Biochemist: The target is a PTS EIIA type-4 domain-containing protein from Enterococcaceae.

Target sequence: MIGILILTHGELANGFLSALKLISGNERQIEGIGLFHETDIEEYKEAVTEKIKDMDQGEGILVFCDIFGASPYNVTAQNFKNLKDVVHYRAVTGVSLPMIIEAVYCRKNMALDVLAQHVQQMGKDGIKELFDTIKRSETNE

Starting minibinder: SEEERIKRFLKYLAQTVKLLGEQIEFIIEMGEEEDSGMSEEEVEEAIEEVVEESLRNMKRSVKAFLQRLQQ

Backbone model:
């Protein structure tokens, strides 16, 4: 089973897991780690590396990060040096609840690389502006 | 104490800046590996993008921290 790791600032990862439990019930091989101002970033880097290794069952890890270019993302990118010959992993930023739900359901039938592309597209497709979808007509004037 | 909160935040900020520097080095290294899929321009764009996003986030964090000290 592909493992899912959610990396966010603050309590957001726990909030995602809480919402997932409500919608999909208890799921295994999905975990979250928060980054706080009290967090030692060097310890955080090591914790993320160890979590990825501990979760891998041979099918790899899909990592979700909240913000592109922030510390959770940068740590995940830099972990490639230590993990490239140990664990196959992919990372997607801008995590949303639809992306996580899709990952949980589709990881049963998709390989990691395909899953990462799929959930990235699902996240994009789930972003809508209310009045764009209603199609307000442009008036003559 | 307020002094301890300031010291913790400054340490967090310094570590974030150090991590950004390491990210820039990482992008350069990945662009230099083999006959990569990355041109020199693509490497420069990747660096610019991560730096812009990182600095934007750090600026927002500093502003939010200073506002909390006034409370």
């Amino acid at each position: 089973m592909i493992g899912i790791l959610i990396l966010t600032h603050g309590e957001l990862a726990n909030g995602f897991l809480s919402a997932l439990k409500l919608i999909s019930g208890n799921e295994r091989q999905i975990e979250g780690i928060g980054l706080f101002h009290e967090t030692d970033i060097e310890e955080y880097k090591e914790a993320v590396t160890e979590k990825i290794k501990d979760m891998d069952q041979g099918e790899g890890i899909l990592v979700f990060c909240d913000i592109f270019g922030a510390s959770p993302y940068n740590v995940t990118a830099q972990n490639f040096k230590n993990l490239k010959d140990v664990v196959h992993y992919r990372a997607v930023t801008g995590v949303s609840l639809p992306m996580i739900i899709e990952a949980v359901y589709c990881r049963k039938n998709m390989a990691l690389d395909v899953l990462a592309q799929h959930v990235q597209q699902m996240g994009k497709d789930g972003i809508k502006e209310l009045f764009d979808t209603i199609k307000r007509s442009e008036t003559n004037e | 104490s307020e002094e301890e909160r300031i010291k913790r935040f400054l340490k967090y900020l310094a570590q974030t800046v150090k991590l950004l520097g390491e990210q820039i080095e990482f992008i350069i290294e990945m662009g230099e590996e083999e006959d990569s899929g990355m041109s020199e321009e693509e490497v420069e764009e990747a660096i610019e993008e991560v730096v812009e996003e990182s600095l934007r986030n750090m600026k927002r964090s500093v502003k939010a921290f200073l506002q909390r000290l006034q409370q």

Every structure and outcome here is computed rather than measured.

In round one, what do the binder edits F9E, Q15M and L19I do to the strength of the complex?

Structural biologist: Nothing notable is predicted, so the starting design remains the template, the best design so far. On the binder's first helix, E9 touches target H37 as F9 does, and I19 trades target N74 for I41. M15 still lies against target I41, but its side chain gives up the hydrogen bonds to that residue's backbone and to target D40.

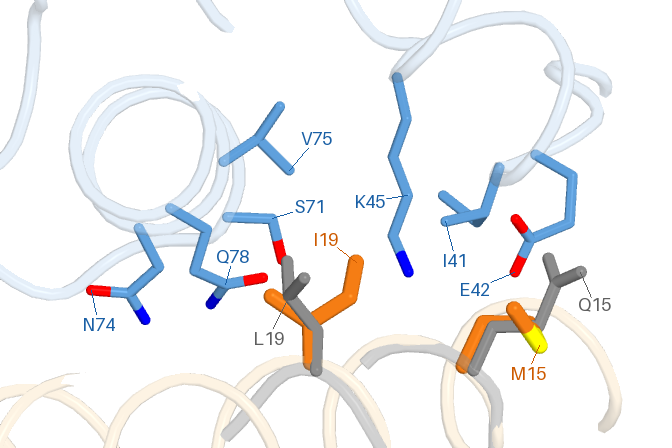
L19I and Q15M near target I41, S71 and V75, with old side chains gray, new ones orange and target residues blue. Throughout, dashed lines are the polar contacts of just the one model drawn; the discussion ignores those that don't recur across predictions.

Biochemist: Would a variant with R8E, Y12F and K18R beat the template at binding?

Structural biologist: Probably not; they are predicted to be even. F12 keeps the tyrosine's contacts with target L35, F36, H37 and I41, suggesting that the ring matters more than its hydroxyl. E8 brings a like charge near target E38, and R18 loses the salt bridge to target E42, with no evident net cost.

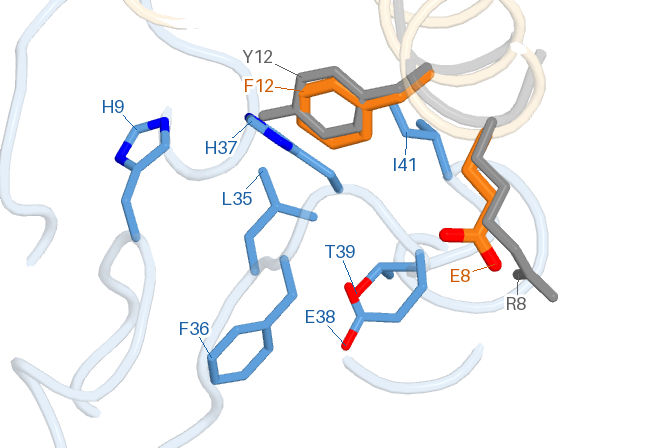
Y12F and R8E beside target L35, F36, H37, E38 and I41.

Biochemist: How would you classify Q23Y with E49D and N57W?

Structural biologist: Affinity-reducing, by prediction. In the template, Q23 touches target N74 and hydrogen-bonds to target Q78, while on the second helix E49 rests against target F68 and N57 grazes the same loop. Two bulky rings may be hard to fit, but the variant has no reliable placement to inspect.

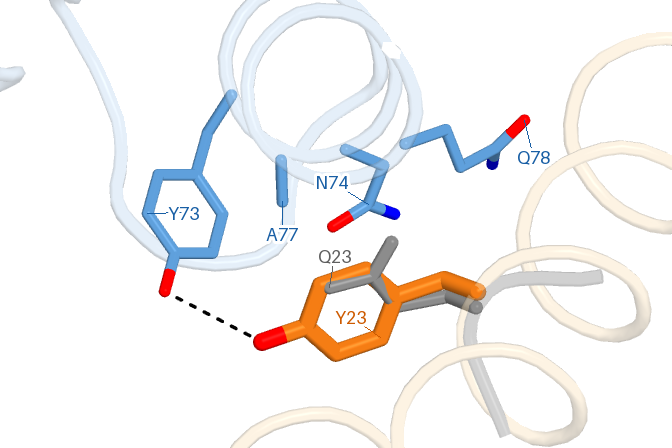
Q23Y with target Y73, N74, A77 and Q78.

Biochemist: Does Q23L alone reduce affinity?

Structural biologist: Yes, predicted affinity decreases. Leucine cannot make the glutamine's hydrogen bond to target Q78, which may matter in this template, though the variant's position is too uncertain to tell.

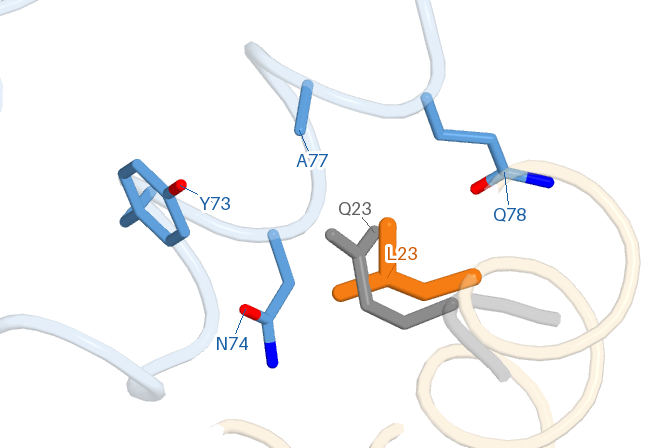
Q23L beside target N74, A77 and Q78.

Biochemist: Do L13I, Q67E and Q70S bring about stronger binding?

Structural biologist: No, predicted binding matches the template. None of these binder positions holds a lasting target contact before or after. Elsewhere, the Q15 hydrogen bond to target D40 and the K18 salt bridge to target E42 drop out, so neither looks essential.

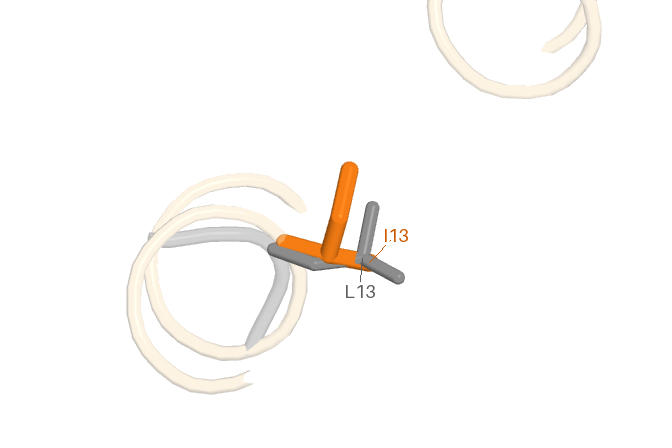
L13I, with no target residue near enough to draw.

Biochemist: What does F9I do to the strength of the complex?

Structural biologist: It is predicted to weaken it sharply, leaving no dependable binding arrangement. F9 lies against target H37, and a branched isoleucine may fit there less well. Yet glutamate was tolerated in round one, alongside other edits, so a ring is not strictly required, and the contacts don't explain so large a loss.

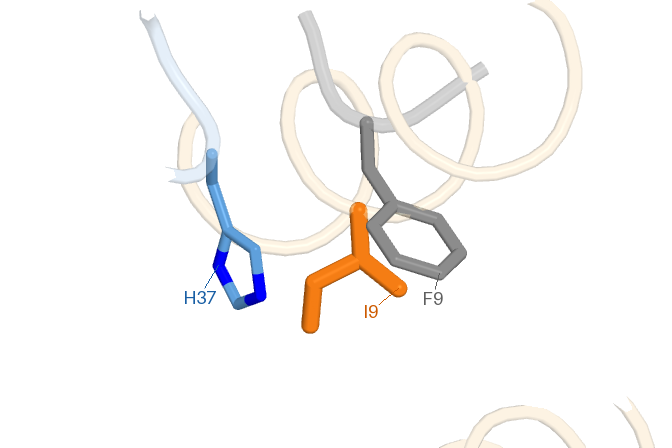
F9I next to target H37.

Biochemist: Would F26Q, E49R and N57V together outdo the template?

Structural biologist: Probably not; the prediction falls short and leaves the docking uncertain. The template's F26 spreads over target A77, Q78, F80 and K81, a patch that polar glutamine may cover poorly. The other two edits alter the side facing target F68, so the blame cannot be assigned.

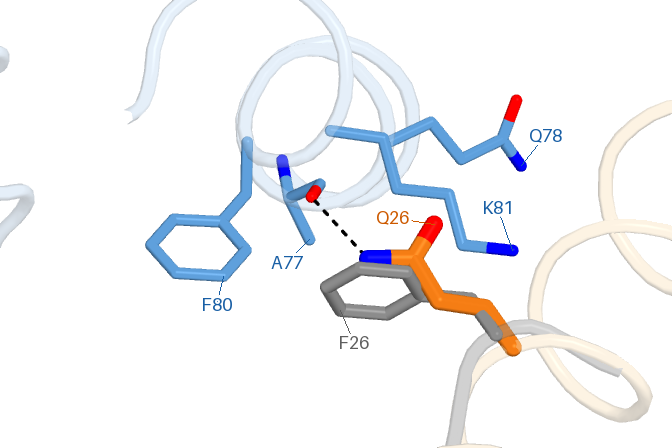
F26Q among target A77, Q78, F80 and K81.

Biochemist: Where do you place the variant with F9Y, L19A and E29R?

Structural biologist: It is predicted to be strongly affinity-reducing, with no trustworthy pose. Alanine removes most of the side chain touching target K45, S71, N74 and V75. Arginine puts a positive charge where E29 pairs with target K81, and tyrosine adds a hydroxyl to the ring by target H37. Any of these could contribute.

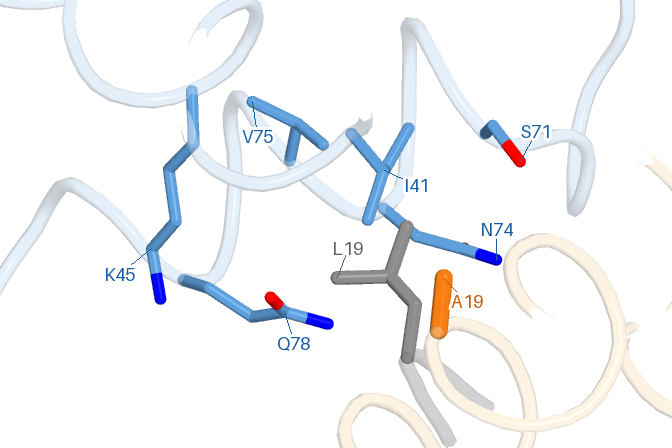
L19A with target I41, K45, S71, N74, V75 and Q78.

Biochemist: Do F9A, E22V and F26M lower affinity?

Structural biologist: Yes, computed affinity falls steeply, and the binder finds no convincing position. The edits remove the rings facing target H37 and F80, along with the carboxylate that pairs with target K45. Stripping several contacts along one helix is a plausible cause.

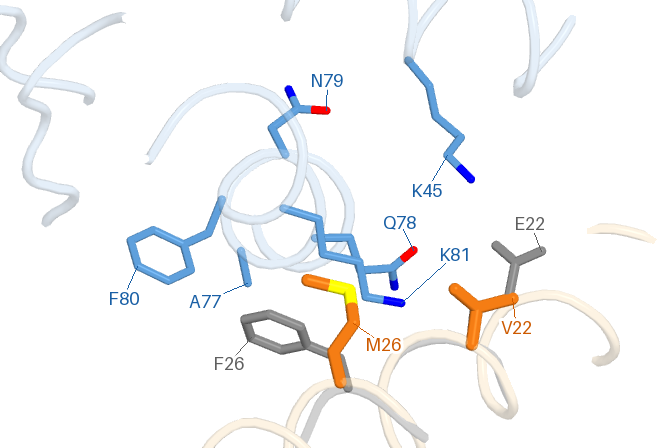
F26M and E22V, laid onto the template's pose, near target K45, Q78, F80 and K81.

Biochemist: Does E49M give stronger binding?

Structural biologist: No, it is predicted to be level with the template. Methionine lies against target F68 just as glutamate does, so this contact probably uses the side chain's carbons more than its charge. The salt bridges from K11 and K18 to target D40 and E42 disappear without an apparent net penalty.

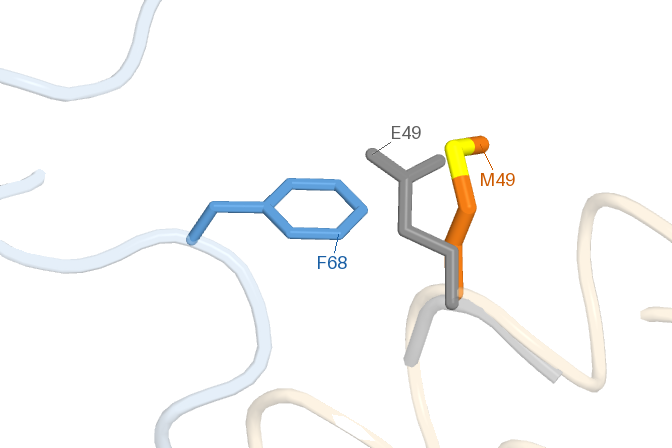
E49M against target F68.

Biochemist: How does L19V affect the strength of the complex?

Structural biologist: It strengthens it in the prediction, and this variant becomes the template. Valine keeps the contact with target S71 and the backbone hydrogen bond to target Q78, but exchanges target K45, N74 and V75 for I41. Binder Q15 now hydrogen-bonds to the backbone of target T39 in place of D40, and binder V50 meets target G69. The shorter side chain may let the helices settle better. Isoleucine, in its round-one combination, also reaches I41 without a gain, so that contact alone is an unlikely explanation.

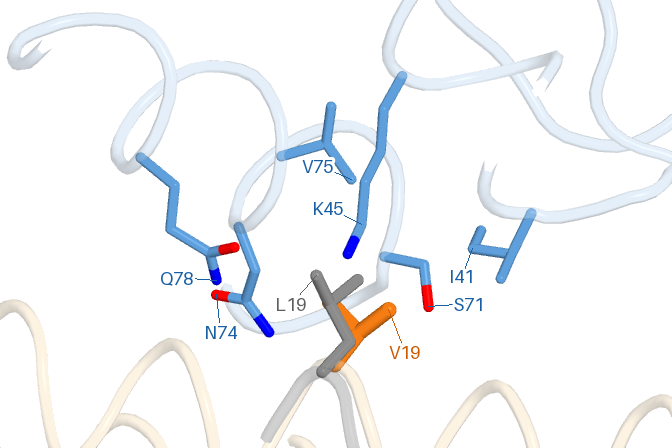
L19V among target I41, K45, S71, N74, V75 and Q78.

Biochemist: Would adding E22I, F26Y and E49R beat this template?

Structural biologist: Probably not; it is predicted to fall far short, with no credible docking. Isoleucine cannot keep the salt bridge to target K45, tyrosine adds a polar group to the ring by target F80, and arginine reverses the charge beside target F68. Their separate effects are unknown.

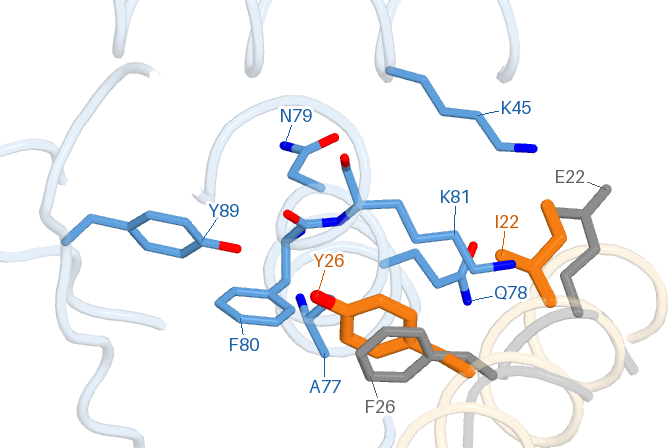
F26Y and E22I, laid onto the template's pose, near target K45, Q78, F80 and Y89.

Biochemist: How do you classify R8I, M30W and E45R together?

Structural biologist: Affinity-enhancing, as modelled, and all three enter the template. I8 keeps the arginine's contacts with target H37 and E38, while W30 offers target F80 a broad aromatic face in place of methionine. Binder R45 stays clear of the target, and the E29 salt bridge to target K81 lapses. Better nonpolar packing is plausible, but no edit is isolated.

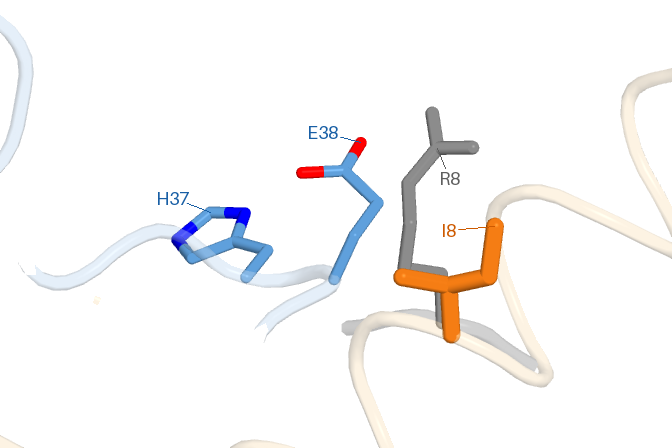
R8I beside target H37 and E38.

Biochemist: Do D35E, E53A and V62I reduce affinity?

Structural biologist: No, predicted affinity increases, and the template takes all three. In the binder's loop, E35 forms a salt bridge with target K84 that the shorter aspartate lacks. A53 still touches target F68, without a charge beside the ring, and I62 makes no lasting target contact. The added reach or the trimmed side chain could be helping.

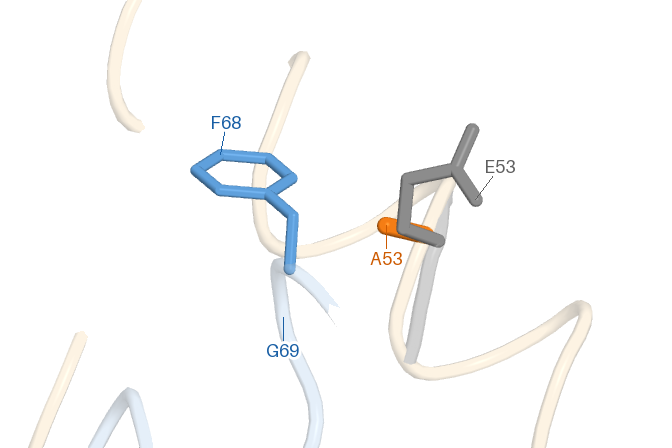
E53A next to target F68 and G69.

Biochemist: Do F9S, V19Q and Q23T bring stronger binding?

Structural biologist: No, predicted binding weakens greatly. S9 only grazes target H37. Q19 adds a hydrogen bond to target Q78 but loses target S71, and T23 keeps its hydrogen bond to Q78 while no longer nestling against it. Polar bonds seem a poor exchange for close packing here.

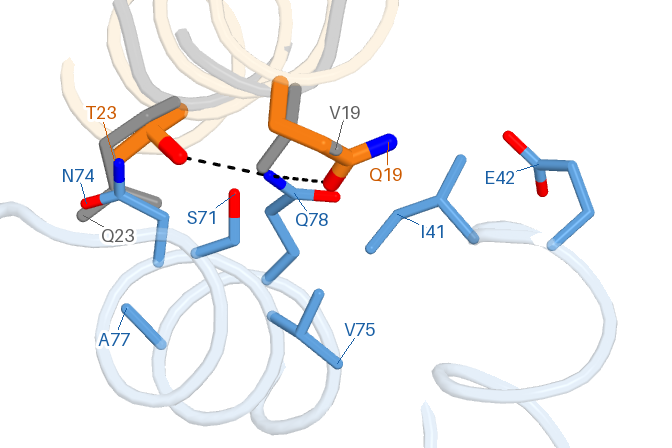
V19Q and Q23T near target I41, S71, N74 and Q78.

Biochemist: What do Q15G, Q23L and S61E do to the strength of the complex?

Structural biologist: They are predicted to strengthen it, and they are carried forward. G15 gives up the hydrogen bonds to the backbone of target T39 and I41, and E61 just brushes target H37. L23 lies against target N74, A77 and Q78, while binder E22 takes up hydrogen bonding to Q78 and V19 shifts onto target N74 and V75. Q23L alone was unfavorable in the starting design, so its effect may depend on its neighbors. Perhaps the smaller residues at 15 and 19 let the helix reseat, or the other edits supply the gain.

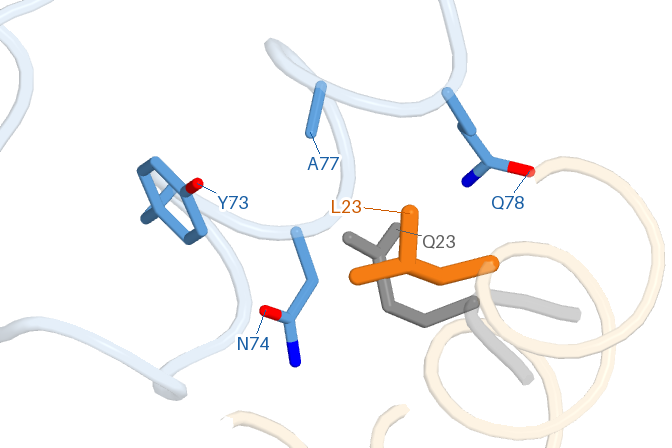
Q23L with target Y73, N74, A77 and Q78.

Biochemist: Which design is best overall?

Structural biologist: That one, predicted to bind far better than the start, with a confidently modelled interface. It carries R8I, Q15G, L19V, Q23L, M30W, D35E, E45R, E53A, S61E and V62I.

Final sequence: SEEERIKIFLKYLAGTVKVLGELIEFIIEWGEEEESGMSEEEVERAIEEVVEASLRNMKREIKAFLQRLQQ

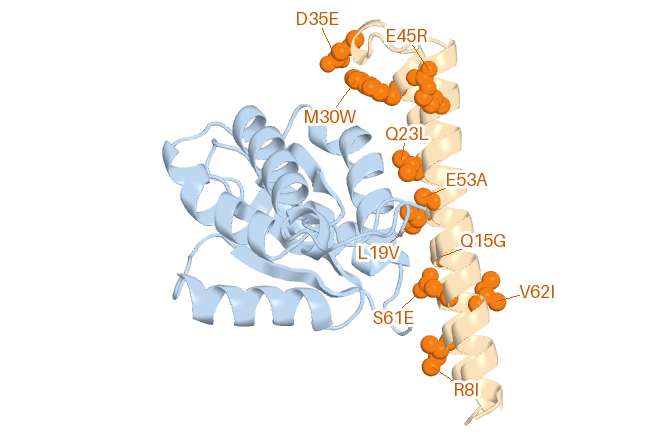
The final complex, with the target pale blue, the binder pale orange and side chains that differ from the start as orange spheres.

Biochemist: So what does this target want from a binder?

Structural biologist: The predictions favor a largely nonpolar stripe along the first helix. Binder I8, F9 and a ring at 12 cover the target's L35 to E38 stretch. A compact valine at 19 fits by target I41, N74 and V75, the best-supported single gain, and leucine at 23 suits target A77 and Q78 in the final setting. F26 and W30 cover the region around target F80.

Acidic residues at binder 22, 29 and 35 pair with target K45, K81 and K84, whereas the salt bridges from binder 11 and 18 look dispensable. On the second helix, positions 49 and 53 meet target F68 and seem to need no charge, while S54 and N57 hydrogen-bond to that loop's backbone.

The predictions argue against isoleucine at 9, and against Q23L alone in the starting design. Replacing F26, removing the acid at 22, or putting alanine or glutamine at 19 also looks risky, though those edits appear only in combinations.